Scientist: One phenylalanine on a target loop has three binder side chains leaning on it. The target is a DUF6252 family protein from Pedobacter, and the binder is a nanobody, numbered sequentially along its chain.

Target: NGEVWLPKGGLLDQKLDLTYDPTYAGGSFGIFANRLLSSEDKMKLSIGLTGVNKTGTYYFNNNGVIYRNSKSDCYYFENRIVSGSLTITKLDLINKFISGTFEFKLEKSGCPIINATQGRFDLKIE

Starting binder: QVQLVESGGGLVQAGGSLRLSCAASGLTYNFYLEGWFRQAPGKEREFVAAIDKSGDTDYADSVKGRFTISRDNSKNTQYLQMNSLKPEDTAVYYCAAQTFSPDAPNDFFLYWGQGTQVTVSS

Predicted complex (target, then binder):
Amino acid sequence: NGEVWLPKGGLLDQKLDLTYDPTYAGGSFGIFANRLLSSEDKMKLSIGLTGVNKTGTYYFNNNGVIYRNSKSDCYYFENRIVSGSLTITKLDLINKFISGTFEFKLEKSGCPIINATQGRFDLKIE
Amino acid sequence: QVQLVESGGGLVQAGGSLRLSCAASGLTYNFYLEGWFRQAPGKEREFVAAIDKSGDTDYADSVKGRFTISRDNSKNTQYLQMNSLKPEDTAVYYCAAQTFSPDAPNDFFLYWGQGTQVTVSS
Repeated sequence: NGEVWLPKGGLLDQKLDLTYDPTYAGGSFGIFANRLLSSEDKMKLSIGLTGVNKTGTYYFNNNGVIYRNSKSDCYYFENRIVSGSLTITKLDLINKFISGTFEFKLEKSGCPIINATQGRFDLKIE
Repeated sequence: QVQLVESGGGLVQAGGSLRLSCAASGLTYNFYLEGWFRQAPGKEREFVAAIDKSGDTDYADSVKGRFTISRDNSKNTQYLQMNSLKPEDTAVYYCAAQTFSPDAPNDFFLYWGQGTQVTVSS
């Protein structure tokens, strides 16, 4: 597996699933990351974009990032993105390899601010 | 367009059980995340349970140990088994599914059903 951004230096990178279909929606791209430290300490992150057909920076809209940490009832879905982007630094369709970085900020009233910086991925497309 | 249809809601006495179903149609891609949310009168919609593409589950603290989410891929249907129901579980329950949509930019789209009422009497 490739490297996965963690909001804090977790001991285990658990599971990352990356999808990319260059023939759909102008290039559909998704990242699903799970970090499992214990049955009661899970992190789930879902990132999605369309129009991804070349290297460059893409900005998230309302549903482009969904985040959950199981230690709270704070679930960041639907219109929680304050800012965020994902940058594709390598898009190699011959070797089926995608690399890049991401960052985002999520806010929900009554919940902690989620501020992801220095996110990165470097994965082979299946 | 993706359409989600819930069923299985109703009136039940405290301590009872219900099983909700959410059938999906019109999908272009496999679901990446599926789940249940609920909304009680005067409250914001809150998370109940989710199951991801790999089958890993997650639950709100208030329902852990009582509710179980599952998925039958052959029927494109997810289920929420609700046991040991309490009056505070009374709400409209919505299923949701995250998948790509050709019609929306930046399109991890969270689709919603119309909702099914669950009422738990004391």

Colleague: That is target Phe77, met by binder Phe37, Leu110 and Trp112. Nearby, CDR3 lies across the target's strands, while CDR2 aspartates pair with target Lys42, Lys44 and Arg68. None of these binders has been made or tested, so structures and outcomes alike are computed.

Scientist: Would Phe108Leu, in CDR3, leave the binder binding any differently?

Colleague: No, essentially no differently, by prediction. The ring rests on target Gly30, Phe32 and Gly48, whereas leucine keeps only Gly48, at no apparent cost. The start remains the working design.

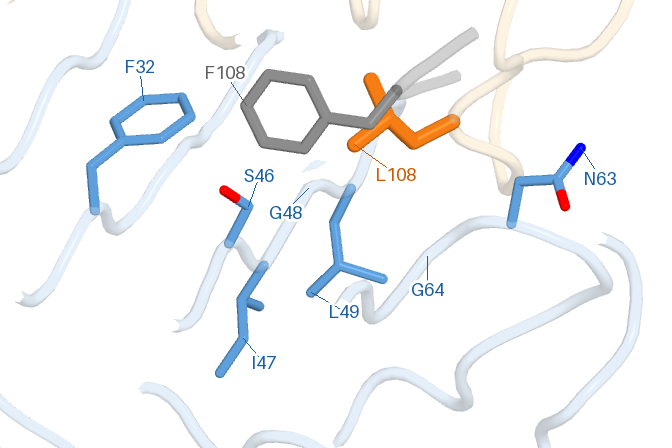
Phe108Leu near target Phe32 and Gly48, with the old side chain gray, the new one orange and target residues blue. Here and below, any dashes link polar atoms that lie close in one sampled model; some don't hold up in repeat predictions, and the text doesn't count them.

Scientist: Is the Lys53Ile variant, in CDR2, a poorer binder?

Colleague: No, it is predicted to be equivalent. A salt bridge to target Asp17 gives way to nonpolar contact with target Phe32, perhaps an even trade. Lys53 stays.

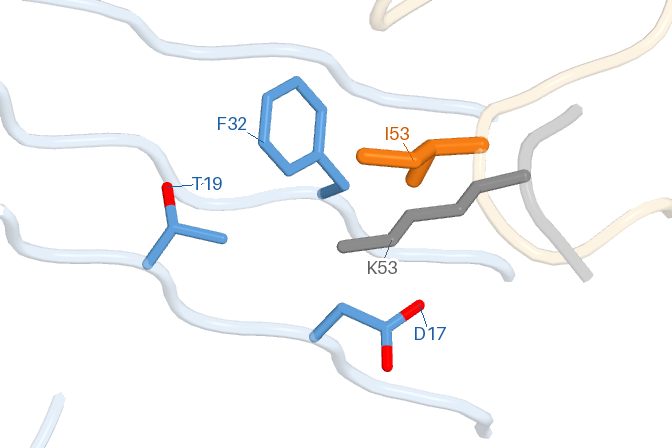
Lys53Ile with target Asp17, Thr19 and Phe32.

Scientist: What does Tyr29Phe/Thr57Asn do to affinity?

Colleague: Nothing meaningful in the prediction, so neither is kept. CDR1 position 29 goes from no steady contact to grazing target Tyr24. CDR2 position 57 hydrogen-bonds to target Lys42 through its backbone, which either residue can do.

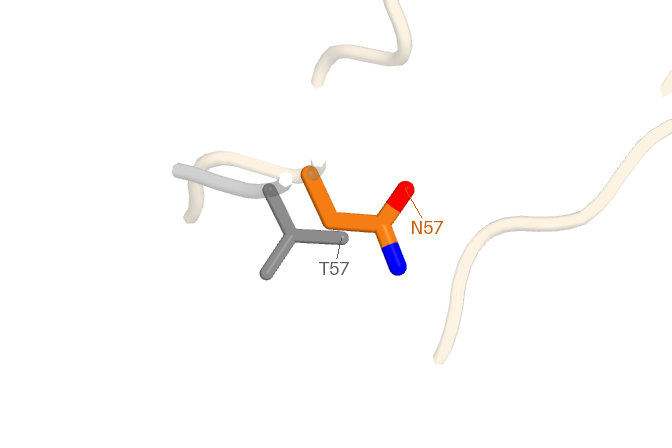
Thr57Asn, with no target residue close enough to draw.

Scientist: What is the expected outcome of Asp52Tyr/Asp58Asn, both in CDR2?

Colleague: Probably diminished binding. Asp52 pairs with target Lys44 and hydrogen-bonds to Asn34, while Asp58 pairs with target Arg68. The variant cannot be placed reliably, but removing two negative charges from a positive patch is a plausible cause. Both aspartates stay.

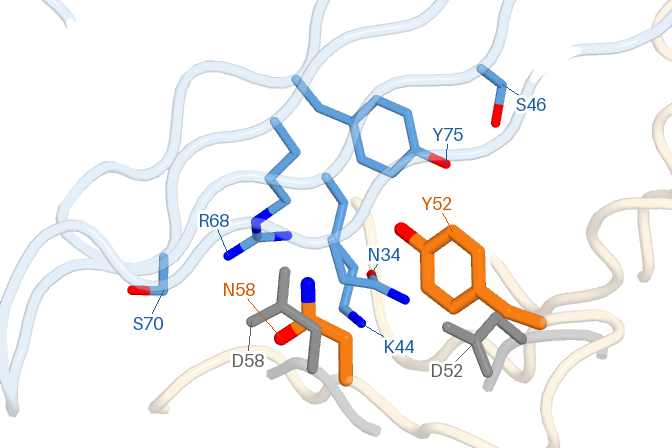
Asp52Tyr/Asp58Asn with target Asn34, Lys44 and Arg68.

Scientist: Would Tyr29Asn/Asp58Pro bind any differently?

Colleague: Yes, more weakly, the prediction says, and again its placement is uncertain. Binder Tyr29 has no steady contact to lose, whereas proline cannot pair with target Arg68 and may distort the backbone. That points to Asp58 without isolating it, and both substitutions are dropped.

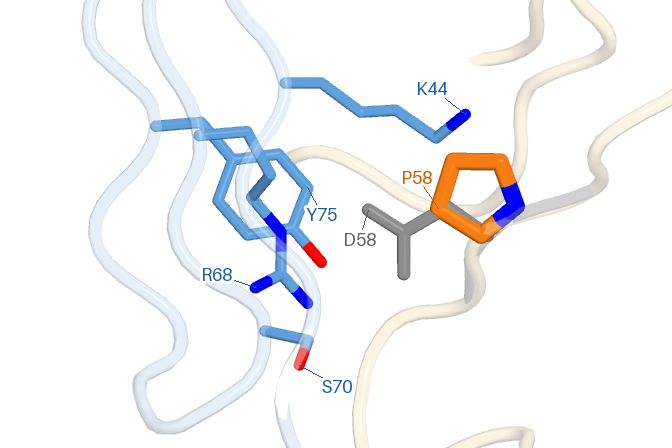
Asp58Pro laid onto the earlier design's pose, with target Lys44 and Arg68.

Scientist: Is the Asp107Gly variant, in CDR3, a poorer binder?

Colleague: No, it is predicted to be better, and becomes the working design. Aspartate only brushes target Thr50, while glycine lies lightly along target Gly48, Leu49, Thr50 and Asn61. Binder Asn106 gains a backbone hydrogen bond to target Asn61, though binder Asp52 and Gln98 lose hydrogen bonds. Shedding an unpaired charge and its bulk may let the loop settle closer.

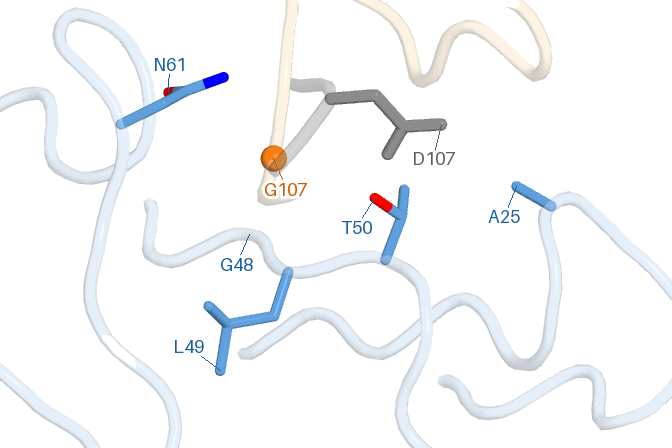
Asp107Gly with target Gly48, Leu49, Thr50 and Asn61.

Scientist: With that glycine in place, what does Phe108Leu do to affinity?

Colleague: Predicted affinity holds steady. Leucine retains target Phe32, Ser46 and Ile47 but loses Gly48. The loop's backbone bonds to target Asn61 go, perhaps offset by a salt bridge from binder Arg45 to target Glu78. Phe108 stays.

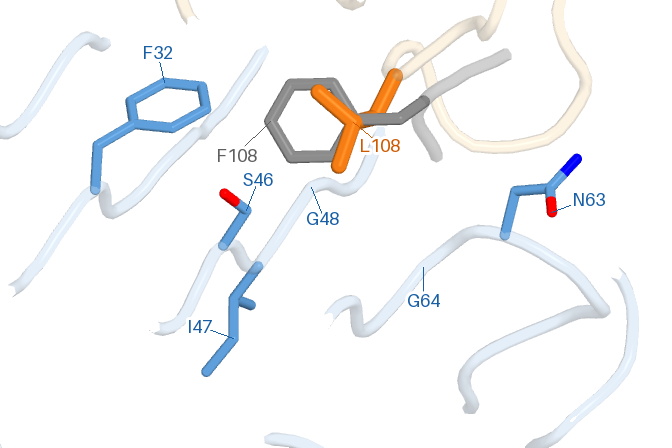
Phe108Leu with target Phe32, Ser46, Ile47 and Gly48.

Scientist: What is the expected outcome of Ala104Pro/Leu110Tyr, both in CDR3?

Colleague: Probably diminished binding, so the pair is set aside. Proline loses alanine's light touch on target Thr50. Leucine reaches target Ile66, Phe77 and Glu78, but tyrosine here reaches only Ile66. Either substitution could be unsettling the loop.

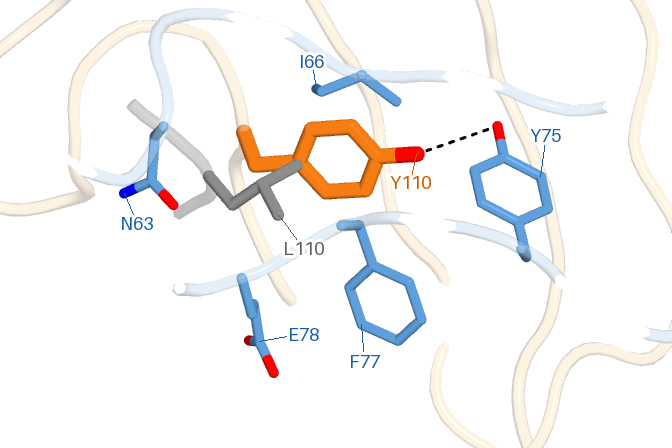
Leu110Tyr with target Ile66, Phe77 and Glu78.

Scientist: Would Phe100Tyr/Phe109Gln, also in CDR3, change binding?

Colleague: Essentially not, as modelled. Position 100 leaves target Tyr24, Ser28, Phe29 and Gly48 for Thr19, and position 109 loses a faint contact with target Asn63. New CDR2 contacts, including a salt bridge from binder Lys53 to target Asp17, may compensate. Neither is kept.

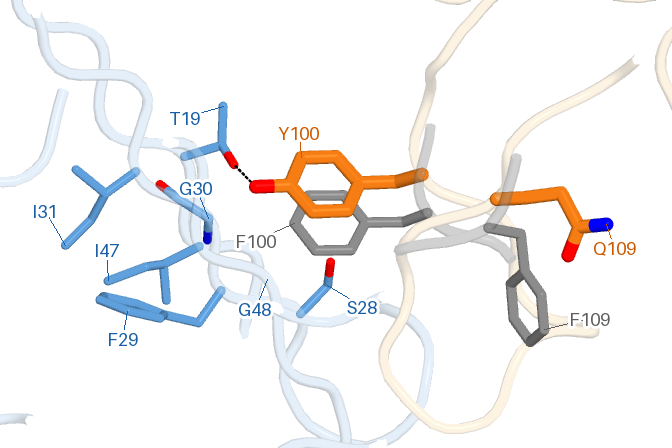
Phe100Tyr/Phe109Gln with target Thr19, Ser28, Phe29 and Gly48.

Scientist: Is the Tyr32Gln/Gly107His variant a poorer binder?

Colleague: Yes, predicted to be far poorer, with no trustworthy placement. Glutamine removes the CDR1 ring resting on target Phe32, and histidine adds bulk where glycine skims target Gly48 to Thr50. Lost packing and crowding are both plausible, and the working design stands.

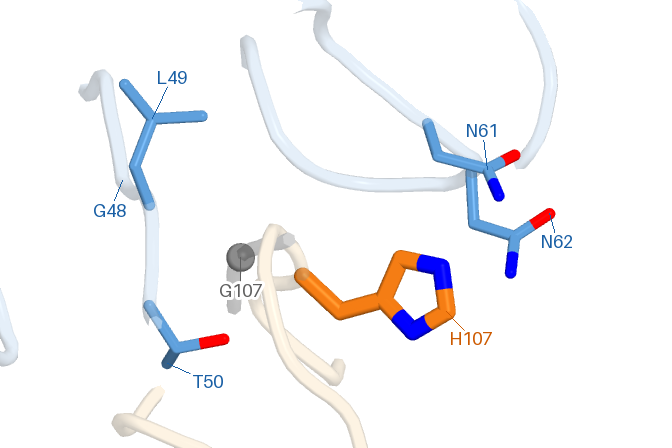
Gly107His with target Gly48, Leu49, Thr50 and Asn61.

Scientist: What does Gln98Val/Leu110Tyr, in CDR3, do to affinity?

Colleague: It greatly raises predicted affinity, giving a new working design. Glutamine contacts target Ile66, and valine adds Phe77. Tyrosine keeps leucine's partners, adds target Asn63 and hydrogen-bonds to the backbone of Phe77. A nonpolar valine and a broad ring plausibly suit this hydrophobic patch. Since the same tyrosine fares worse alongside Ala104Pro, context seems to matter, and neither substitution earns sole credit.

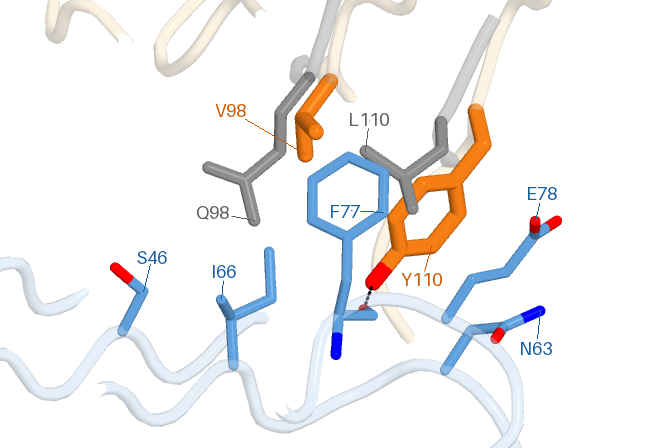
Gln98Val/Leu110Tyr with target Asn63, Ile66, Phe77 and Glu78.

Scientist: What is the expected outcome of Asn30Gly/Phe108Leu?

Colleague: Probably diminished binding. CDR1 position 30 makes no steady contact either way. Binder Phe108 now spans target Phe32, Ser46 to Gly48, Asn63, Gly64 and Ile66, with a backbone bond to Asn63. Leucine keeps only Gly48, Gly64 and Ile66. The ring may matter more in this snugger setting, though glycine could also loosen CDR1. Both are dropped.

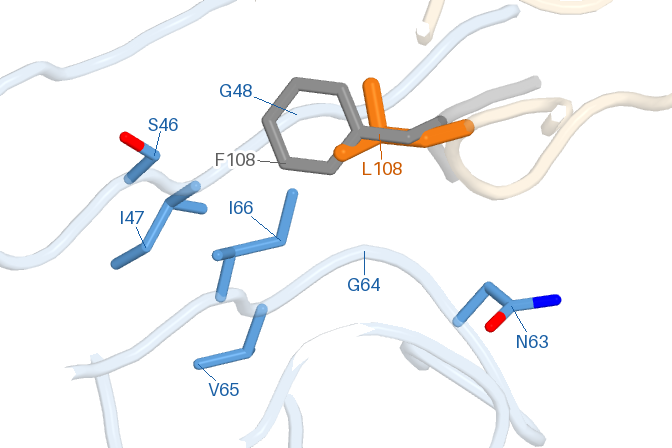
Phe108Leu with target Ser46, Gly48, Asn63 and Ile66.

Scientist: Would Asn106Gly/Phe108Leu, both in CDR3, bind any differently?

Colleague: Yes, far more weakly, by prediction. Asn106 lies against target Leu49 and hydrogen-bonds to the backbones of target Thr50 and Tyr59, which glycine merely leaves unpaired, lacking a side chain. Leucine again covers less than the ring. The loop seems to lose two anchors together, and the pair is not kept.

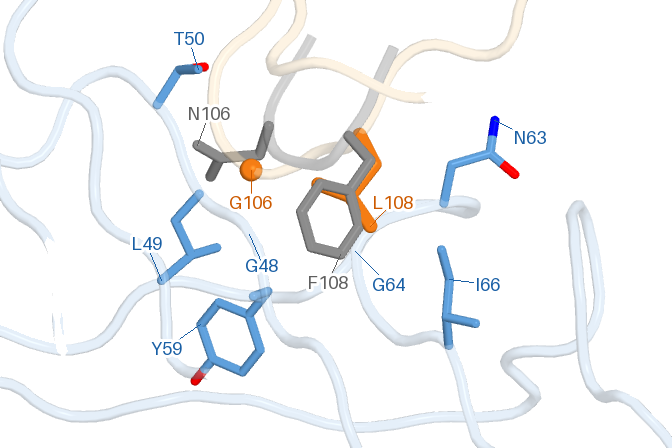
Asn106Gly/Phe108Leu with target Leu49, Thr50, Tyr59 and Ile66.

Scientist: Is the Phe108Tyr variant a poorer binder?

Colleague: Yes, much poorer in the prediction. Tyrosine gains hydrogen bonds to target Ser46 and the Ile47 backbone, but loses target Phe32 and the backbone bond to Asn63. Burying a hydroxyl may cost more than its bonds repay, or shift the ring. Phenylalanine stays.

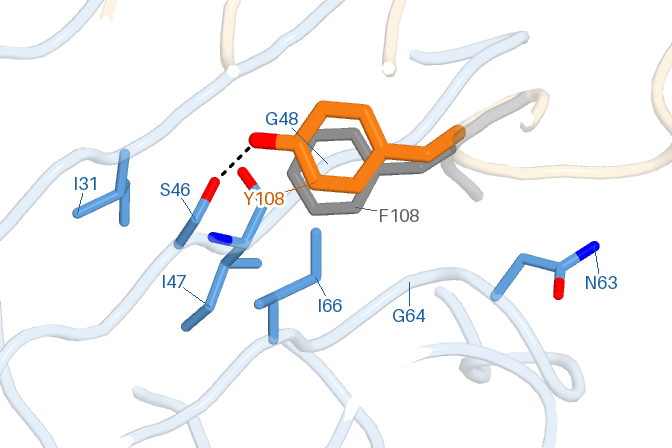
Phe108Tyr with target Ser46, Ile47 and Asn63.

Scientist: What does Tyr32Gly, in CDR1, do to affinity?

Colleague: It lowers predicted affinity. The ring sits on target Thr19 and Phe32, and glycine holds neither. Neighboring binder Leu33 also loses target Ile66 and Phe77, so the tyrosine may steady the loop as well. It stays.

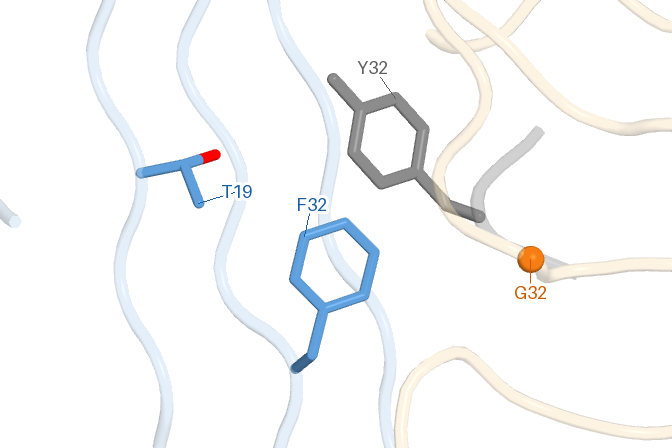
Tyr32Gly with target Thr19 and Phe32.

Scientist: What is the expected outcome of Gly107Ser/Phe108Leu?

Colleague: Probably greatly diminished binding, so neither carries forward. Serine loses glycine's light contacts with target Gly48, Leu49 and Gly64, and leucine packs only against Gly48 and Gly64. Even a small side chain at 107 may lift the loop, although this step does not isolate it.

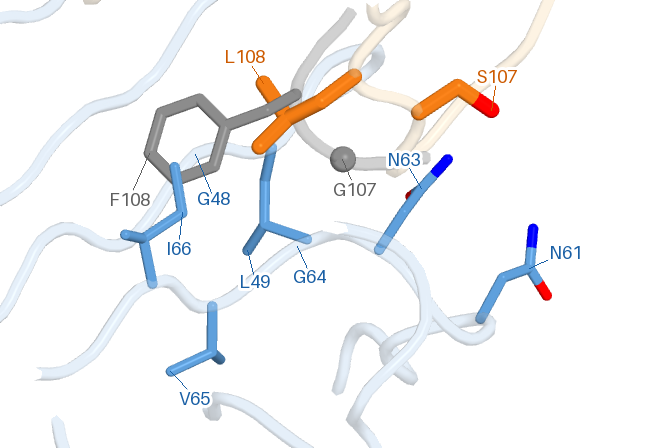
Gly107Ser/Phe108Leu with target Gly48, Leu49, Asn63 and Gly64.

Scientist: Would Leu33Thr/Asn106Ser bind any differently?

Colleague: Yes, more weakly, as modelled. In CDR1, leucine presses on target Ile66 and Phe77, whereas the smaller, polar threonine only grazes Tyr75 and Phe77. Serine hydrogen-bonds to target Asn61 but misses asparagine's backbone partners, Thr50 and Tyr59. Either loss could explain it, and both are dropped.

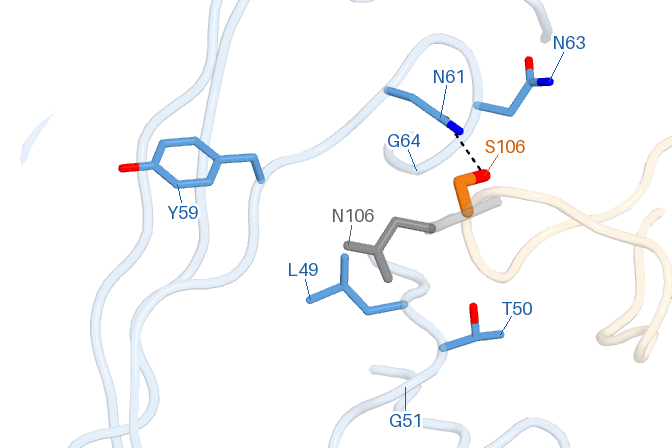
Asn106Ser with target Thr50, Tyr59 and Asn61.

Scientist: Which design is best overall?

Colleague: The one carrying Gln98Val/Asp107Gly/Leu110Tyr, predicted to bind far better than the start, with a confidently modelled interface.

Final binder: QVQLVESGGGLVQAGGSLRLSCAASGLTYNFYLEGWFRQAPGKEREFVAAIDKSGDTDYADSVKGRFTISRDNSKNTQYLQMNSLKPEDTAVYYCAAVTFSPDAPNGFFYYWGQGTQVTVSS

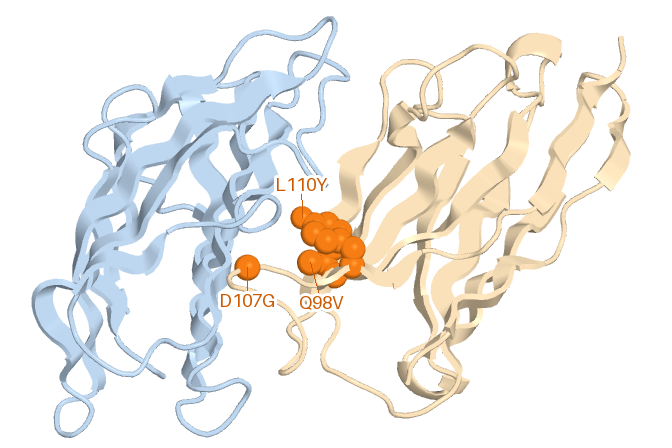
The whole final complex, target pale blue and binder pale orange, with side chains that differ from the start as orange spheres.

Scientist: So what does this target want from a binder?

Colleague: The predictions favor nonpolar and aromatic cover around target Ile66 and Phe77, from binder Leu33, Phe37, Val98, Tyr110 and Trp112. Along the target's strands they favor phenylalanine at binder 108, glycine at 107, and asparagine at 106 to reach the target backbone. Binder Tyr32 supplies a ring for target Phe32, and the CDR2 aspartates complement target Lys42, Lys44 and Arg68.

They argue against aspartate at binder 107, tyrosine at 108 and stripping the ring from 32. More tentatively, since these changes come in pairs, they disfavor other side chains at 107, removing Asp58, and shrinking 33, 106 or, once the loop fits closely, 108.